A tyrosine near the end of the chain stands out at this site on the target, a pyridoxamine 5'-phosphate oxidase family protein from a Gammaproteobacteria bacterium. The binder was a nanobody, numbered here sequentially along its chain. All structures and binding effects below were computed, not measured.

Target: MTSIVEALDQYGNRPYLLTVGEDGPHTSHTRVALAGGGLTCPLSKSAAGNVRARPAVSFLWPAIEPGGYAIIMNGTVRHVDDGGDEPVASIDLSKAVFHRPGAPQPGHGGSCTSDCLPIQLYEVV

Starting nanobody: DVQLVESGGGSVQAGGSLRLSCAASGKTSSLFIAGWFRQAPGKEREGVAAGIVSNGNTYYADSVKGRFTVSLDNAENTVYLQMNSLKPEDTALYYCAAADNLDTFKISPDTMDYWGQGTQVTVSS

Co-folded model of the target and the binder:
């Protein structure tokens, strides 16, 4: 099972951030860093407003190559630090997976299923 | 500061069940994680199971998966460990522990900020 550190080393630190606004979702390109057992990322004005009201967030790393896996991570903003030039969110992660459309199954008319591989968030030692 | 007090330990025959409780008091609103550790005589303290306060996600040592269930009751500031299918090798002093934050993706004794005094679990054949 791939660890979160290995996954980010492979895919880099520039995912899309999805937040929820009053009138629907907001998507933006961002940068993340591993910190405090989670992620940190700077927030645009829209994202900052959204997460203060609705702290649930998602991150998407697109597949590196066609047909490859994307990475999806879900989390909750624990804290927004306003002390610098722009707001910075600290995010506690709840889910991390590699994701791609599954192969069509025989007898289902070509319907796709998801191919999801878990990413290890925490190890109990 | 946070204070943790365990209860529910005792003696049981192999195959039996016990439920441990941990009452948390003090500045509990800052807690990120709470869980259970154990130490058998002559062995190092090791992680058993833990839960993330914000989302309720749980994590287990391989040796207890499928047999033990950790749960958090945030309204009662209480952490439970349901132990089923107990084995003699589960005999140990069980500690409740918690932390305000994790600096790593490992849940280990070194990452916990607060500890209870421990409750003894003895499993006889």
């Amino acid at each position: 099972m791939t660890s979160i550190v290995e996954a980010l080393d492979q895919y880099g630190n520039r995912p899309y951030l999805l937040t929820v606004g009053e009138d629907g979702p907001h998507t933006s390109h961002t940068r993340v860093a591993l910190a405090g057992g989670g992620l940190t990322c700077p927030l645009s004005k829209s994202a900052a407003g959204n997460v203060r009201a609705r702290p649930a967030v998602s991150f998407l790393w697109p597949a590196i190559e066609p047909g490859g896996y994307a990475i999806i991570m879900n989390g909750t903003v624990r804290h927004v630090d306003d002390g610098g030039d722009e707001p910075v969110a600290s995010i506690d992660l709840s889910k991390a997976v590699f994701h791609r459309p599954g192969a069509p199954q025989p007898g289902h008319g070509g319907s796709c299923t998801s191919d999801c591989l878990p990413i290890q968030l925490y190890e109990v030692v | 500061d946070v204070q943790l007090v365990e209860s529910g330990g005792g003696s049981v025959q192999a195959g039996g069940s016990l439920r441990l409780s941990c009452a948390a008091s003090g500045k509990t609103s800052s807690l990120f994680i709470a869980g259970w550790f154990r130490q058998a005589p002559g062995k190092e303290r090791e992680g058993v199971a833990a839960g993330i306060v914000s989302n309720g996600n749980t994590y287990y040592a391989d040796s207890v998966k499928g047999r033990f269930t950790v749960s958090l009751d945030n309204a009662e500031n209480t952490v439970y460990l349901q132990m089923n299918s107990l084995k003699p090798e589960d005999t140990a002093l069980y500690y409740c522990a918690a932390a305000d934050n994790l600096d790593t993706f490992k849940i280990s004794p070194d990452t916990m900020d607060y500890w209870g005094q421990g409750t003894q679990v003895t499993v006889s054949s």

That tyrosine, Tyr122, was initially surrounded by binder residues from all three CDR loops. CDR3 also formed backbone hydrogen bonds with the target's Gly37, Glu123 and Val125, while CDR2 reached its Ser94. Each variant was made from, and compared with, the best design so far, called the template.

## Variant 1: F32L+Y59L

The binder's Phe32 lay against target Arg78, Asp92 and Tyr122, and its Tyr59 also touched Tyr122. With leucine at both positions, computed binding went down sharply. The complex could not be modelled reliably. Flat rings may suit Tyr122 better than branched chains, though the mutations were not separated.

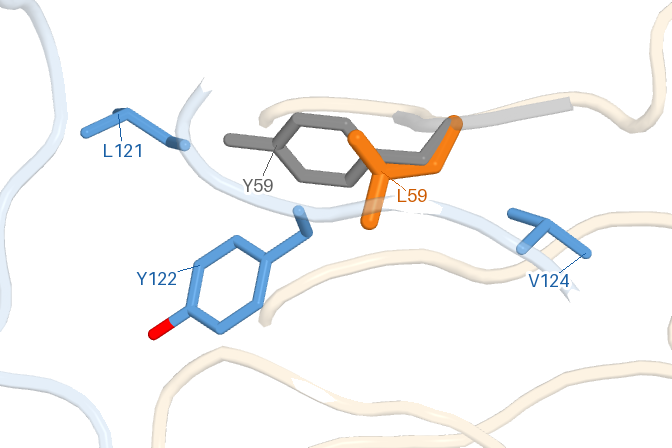
Y59L near target Leu121, Tyr122 and Val124, with the variant overlaid on the template's pose, the old side chain gray, the new one orange and the target blue. These views use one predicted model apiece and draw its polar contacts as dashes; a bond that most other predictions lack is treated as absent in the text.

## Variant 2: N101Y+K106I

In CDR3, Asn101 grazed the target's Arg78 and Lys106 rested on its Val125. Predicted affinity was essentially unchanged, so the template stayed. Tyr101 met target Gly36 and hydrogen-bonded to its backbone, while Ile106 touched Glu123 and Val125. The added contacts apparently brought no net benefit.

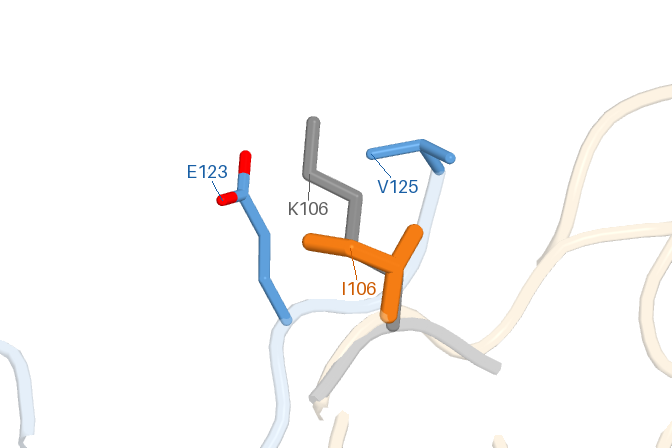
K106I beside the target's Glu123 and Val125.

## Variant 3: S54P+I107Y

Binder Ser54 brushed target Asp92. Ile107, in CDR3, sat against the target's Tyr122 and Val124, with backbone bonds to Glu123 and Val125. The predicted effect was negative, and no dependable pose emerged. Proline may have distorted CDR2, or tyrosine may have been too bulky.

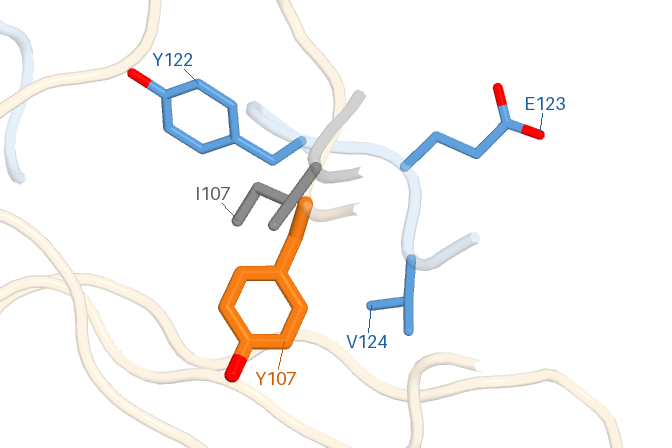
I107Y with target Tyr122, Glu123 and Val124.

## Variant 4: D103E

Asp103 of CDR3 only skimmed the target's Gly36 and Gly37. Lengthening it by one carbon made the modelled interaction stronger, and this variant became the template. Glu103 had no consistent target contact, so the contacts leave the gain unexplained.

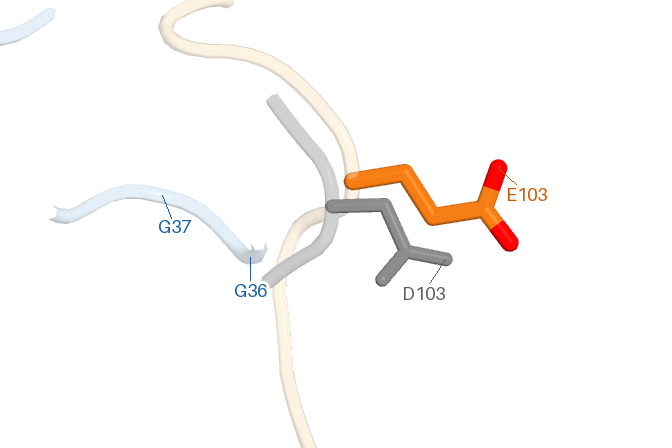
D103E near the target's Gly36 and Gly37.

## Variant 5: F32Y

In this template, Phe32 of CDR1 leaned on target Tyr122. Adding a hydroxyl was computed to be unfavorable, although Tyr32 hydrogen-bonded to Tyr122 and binder Lys106 picked up contact with target Val125. The new bond may not have repaid the cost of stripping water from the hydroxyl.

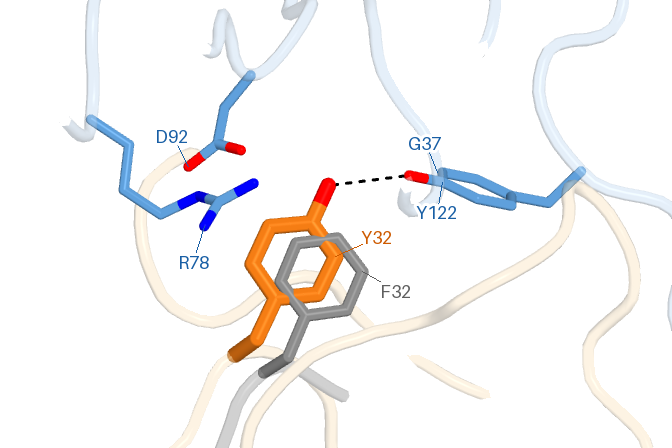
F32Y among target Gly37, Arg78, Asp92 and Tyr122.

## Variant 6: I52V+I107L

Both binder isoleucines touched target Tyr122, and Ile107 also met Val124. Predicted affinity was far lower after these conservative mutations. Leu107 kept the same partners and backbone bonds, but the shorter Val52 scarcely reached Tyr122, and binder Leu102 lost its backbone bond to target Gly37. A looser fit around the tyrosine is plausible, though either mutation could be responsible.

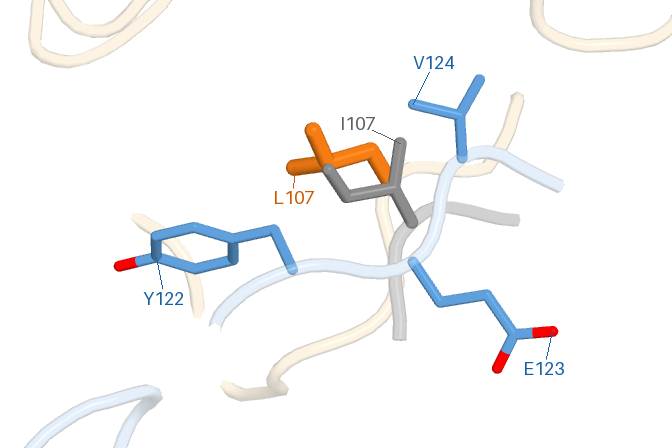
I107L against the target's Tyr122, Glu123 and Val124.

## Variant 7: Y59E

The ring of Tyr59, in CDR2, bordered target Tyr122. With glutamate there, the modelled interaction got weaker. Glu59 still touched the tyrosine, but a flexible, charged side chain probably covered it less well than an aromatic one.

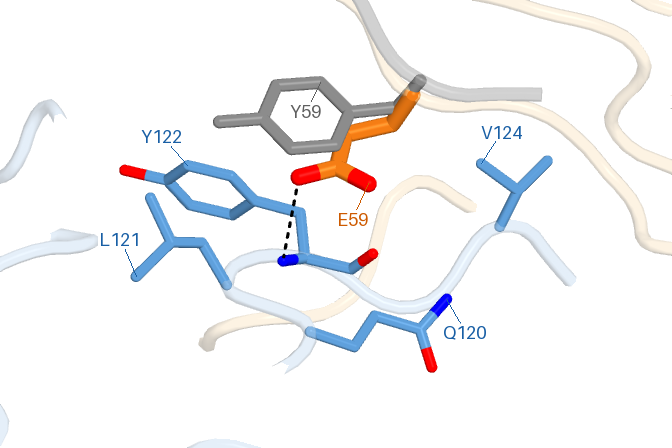
Y59E near target Gln120, Leu121, Tyr122 and Val124.

## Variant 8: L102H+S108Y

In CDR3, Leu102 contacted target Tyr122 and made a backbone bond with Gly37, while Ser108 touched target Val125. Computed binding went down. Both new residues kept those contacts, and His102 added a backbone bond to target Gly36, so the contacts offer no clear cause.

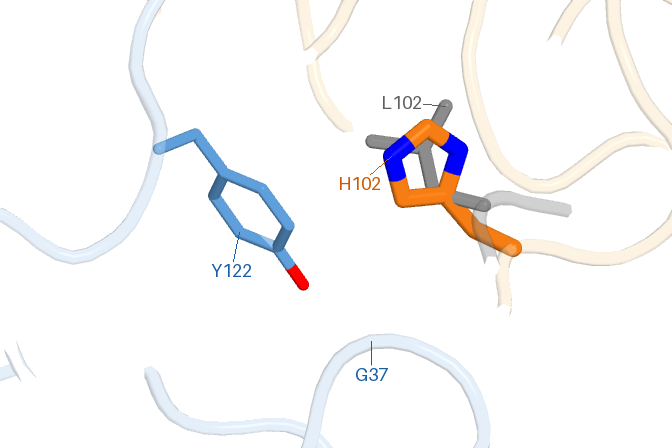
L102H beside the target's Gly37 and Tyr122.

## Variant 9: N55T+F105R

Binder Asn55 lightly touched target Leu93 and Ser94. Phe105, in CDR3, nestled among the target's Ile4, Leu34, Gly37, Gly38, Leu121 and Tyr122. The predicted effect was positive, and both mutations entered the template.

Arg105 kept the backbone bond to target Glu123 but lay along Val5 and Gly36 instead. Thr55 and binder Asn57 settled against target Ser94, and Lys106 met target Val125, while Leu102 lost its bond to Gly37. Firmer CDR2 contact may have helped, as may a positive charge facing this acidic target.

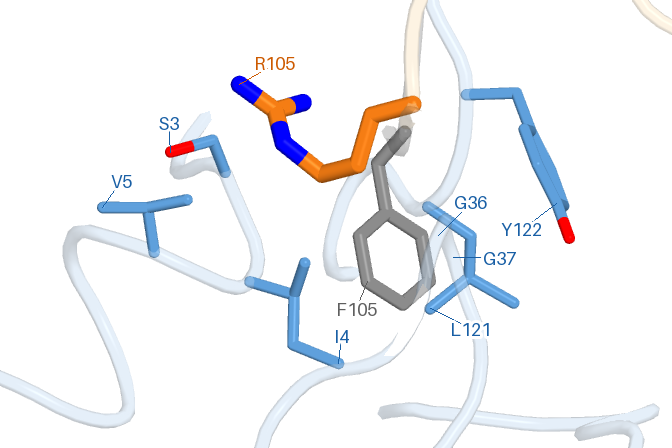
F105R among target Ser3, Ile4, Val5, Gly36, Gly37, Leu121 and Tyr122.

## Variant 10: S54T

Ser54 of CDR2 now hydrogen-bonded to target Asp92. Threonine left computed binding about level and was not adopted. Its hydroxyl preserved the bond, which may explain the tolerance, although binder Asn57 no longer nestled against target Ser94.

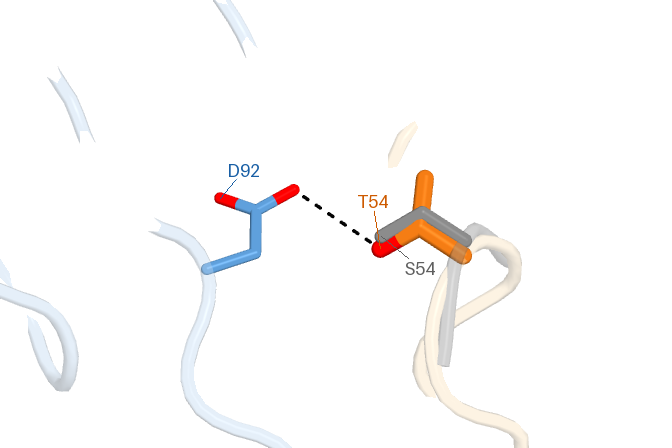
S54T next to the target's Asp92.

## Variant 11: S54N+R105M

Binder Ser54 bonded to target Asp92, and Arg105 lay along target Val5 and Gly36. The modelled interaction got much weaker. Yet Asn54 kept the bond, Met105 recovered most of the former phenylalanine's contacts, and binder Leu102 regained its bond to target Gly37. Losing the positive charge, or Asn57's close contact with target Ser94, may have outweighed these gains.

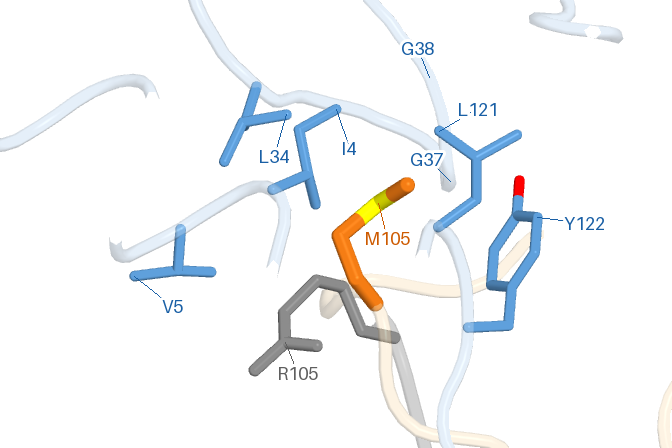
R105M among target Ile4, Val5, Leu34, Gly37, Gly38, Leu121 and Tyr122.

## Variant 12: S30R+L102R

Ser30 of CDR1 had no lasting target contact in this template, and Leu102 of CDR3 touched target Tyr122. Predicted affinity was higher, making this the new template.

Arg30 still had no steady partner. Arg102 formed a backbone bond with target Gly36 and lay against Arg78 despite their like charges. Binder Arg105 gained a bond to the backbone of target Leu121, while Lys106 left Val125. The new bonds or general attraction to an acidic target could account for the gain, but neither mutation was tested alone.

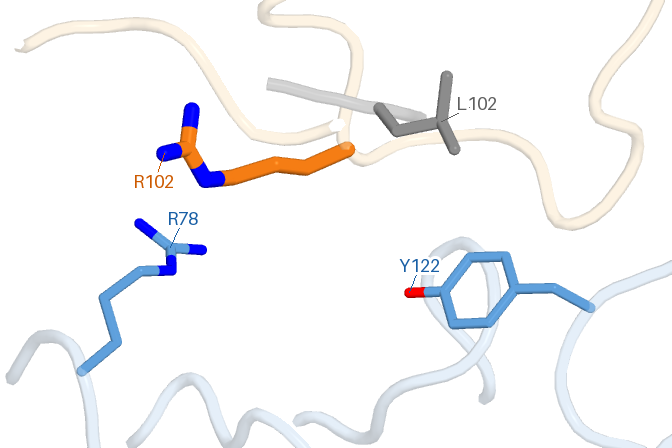
L102R with the target's Arg78 and Tyr122.

## Variant 13: F32Y+T104R

Binder Phe32 rested on target Tyr122, and Thr104 grazed the target's Gly36, Gly37 and Tyr122. The pair was computed to be unfavorable. Tyr32 both touched and hydrogen-bonded to Tyr122, while Arg104 remained peripheral. Binder Arg102 gained a salt bridge with target Asp92, but Arg105 lost its bond to Leu121. Since F32Y alone had lowered predicted affinity, it was the likelier cause.

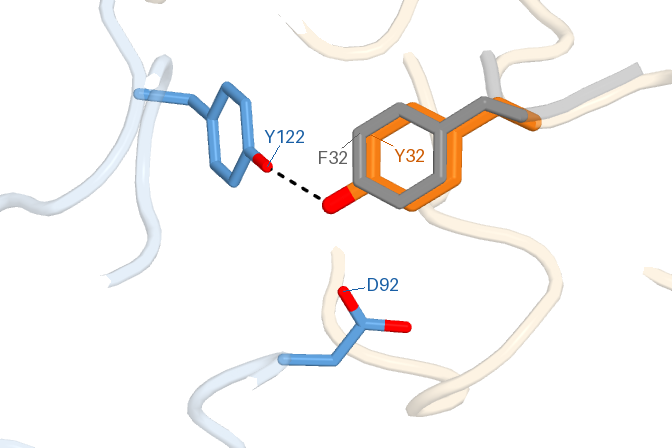
F32Y beside target Asp92 and Tyr122.

## Variant 14: T55A

Thr55 of CDR2 spanned the target's Asp92 and Ser94. With alanine, computed binding went down. Ala55 reached only Ser94, suggesting that threonine's extra bulk helped cover this strand.

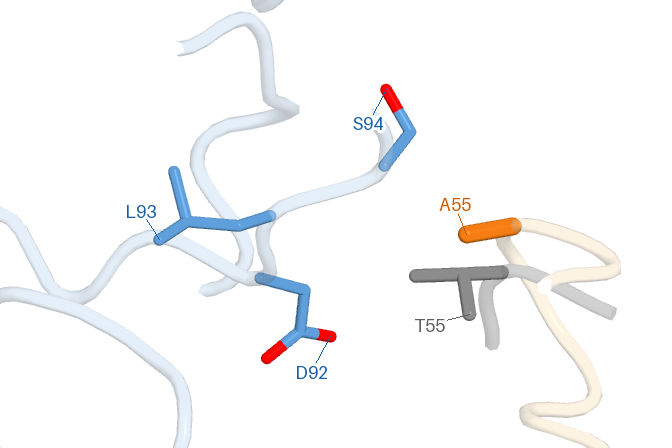
T55A along the target's Asp92, Leu93 and Ser94.

## Variant 15: F32I+Y59K

The binder's Phe32 and Tyr59 both flanked target Tyr122. The predicted effect was strongly negative, and the binding pose became uncertain. As in variant 1, both rings were gone, which probably undermined the fit around the tyrosine.

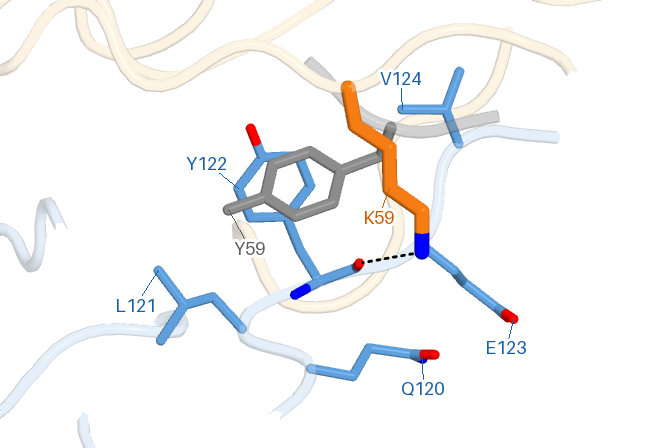
Y59K near target Gln120, Leu121, Tyr122, Glu123 and Val124.

## What the target wants

The best design was variant 12, carrying S30R+N55T+L102R+D103E+F105R. Its interface was confidently modelled, and its predicted affinity was far higher than the starting nanobody's.

Final nanobody: DVQLVESGGGSVQAGGSLRLSCAASGKTSRLFIAGWFRQAPGKEREGVAAGIVSTGNTYYADSVKGRFTVSLDNAENTVYLQMNSLKPEDTALYYCAAADNRETRKISPDTMDYWGQGTQVTVSS

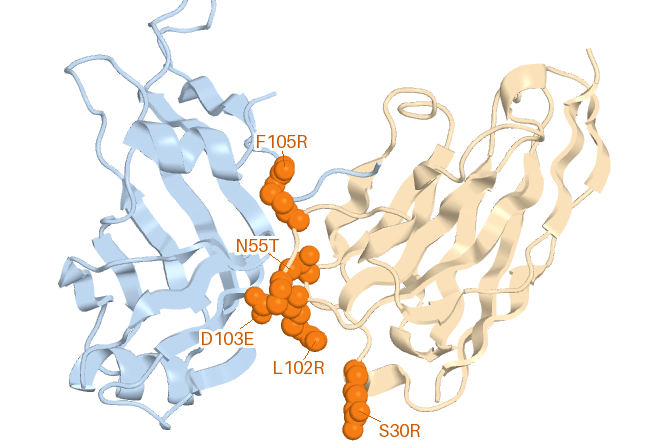
The final complex, with the target pale blue, the binder pale orange and the mutated side chains as orange spheres.

The predictions favored enclosing target Tyr122 with the binder's aromatic Phe32 and Tyr59 and its hydrophobic Ile52 and Ile107. Backbone bonds from binder positions 47, 105 and 107 held the target's tail at Glu123 and Val125. Along the target's Asp92 and Ser94, the models suited a small hydroxyl side chain at binder position 54, threonine at 55 and the hydrogen-bonding Asn57.

The best design also had glutamate at 103, for unclear reasons, and arginines at 30, 102 and 105, each introduced alongside another mutation. Its Arg105 and Lys106 formed salt bridges with target Glu123.

The predictions argued against removing the rings around Tyr122, adding a hydroxyl at binder position 32, trimming Thr55 or altering both isoleucines together. Extra hydrogen bonds or hydrophobic contacts did not by themselves ensure higher predicted affinity.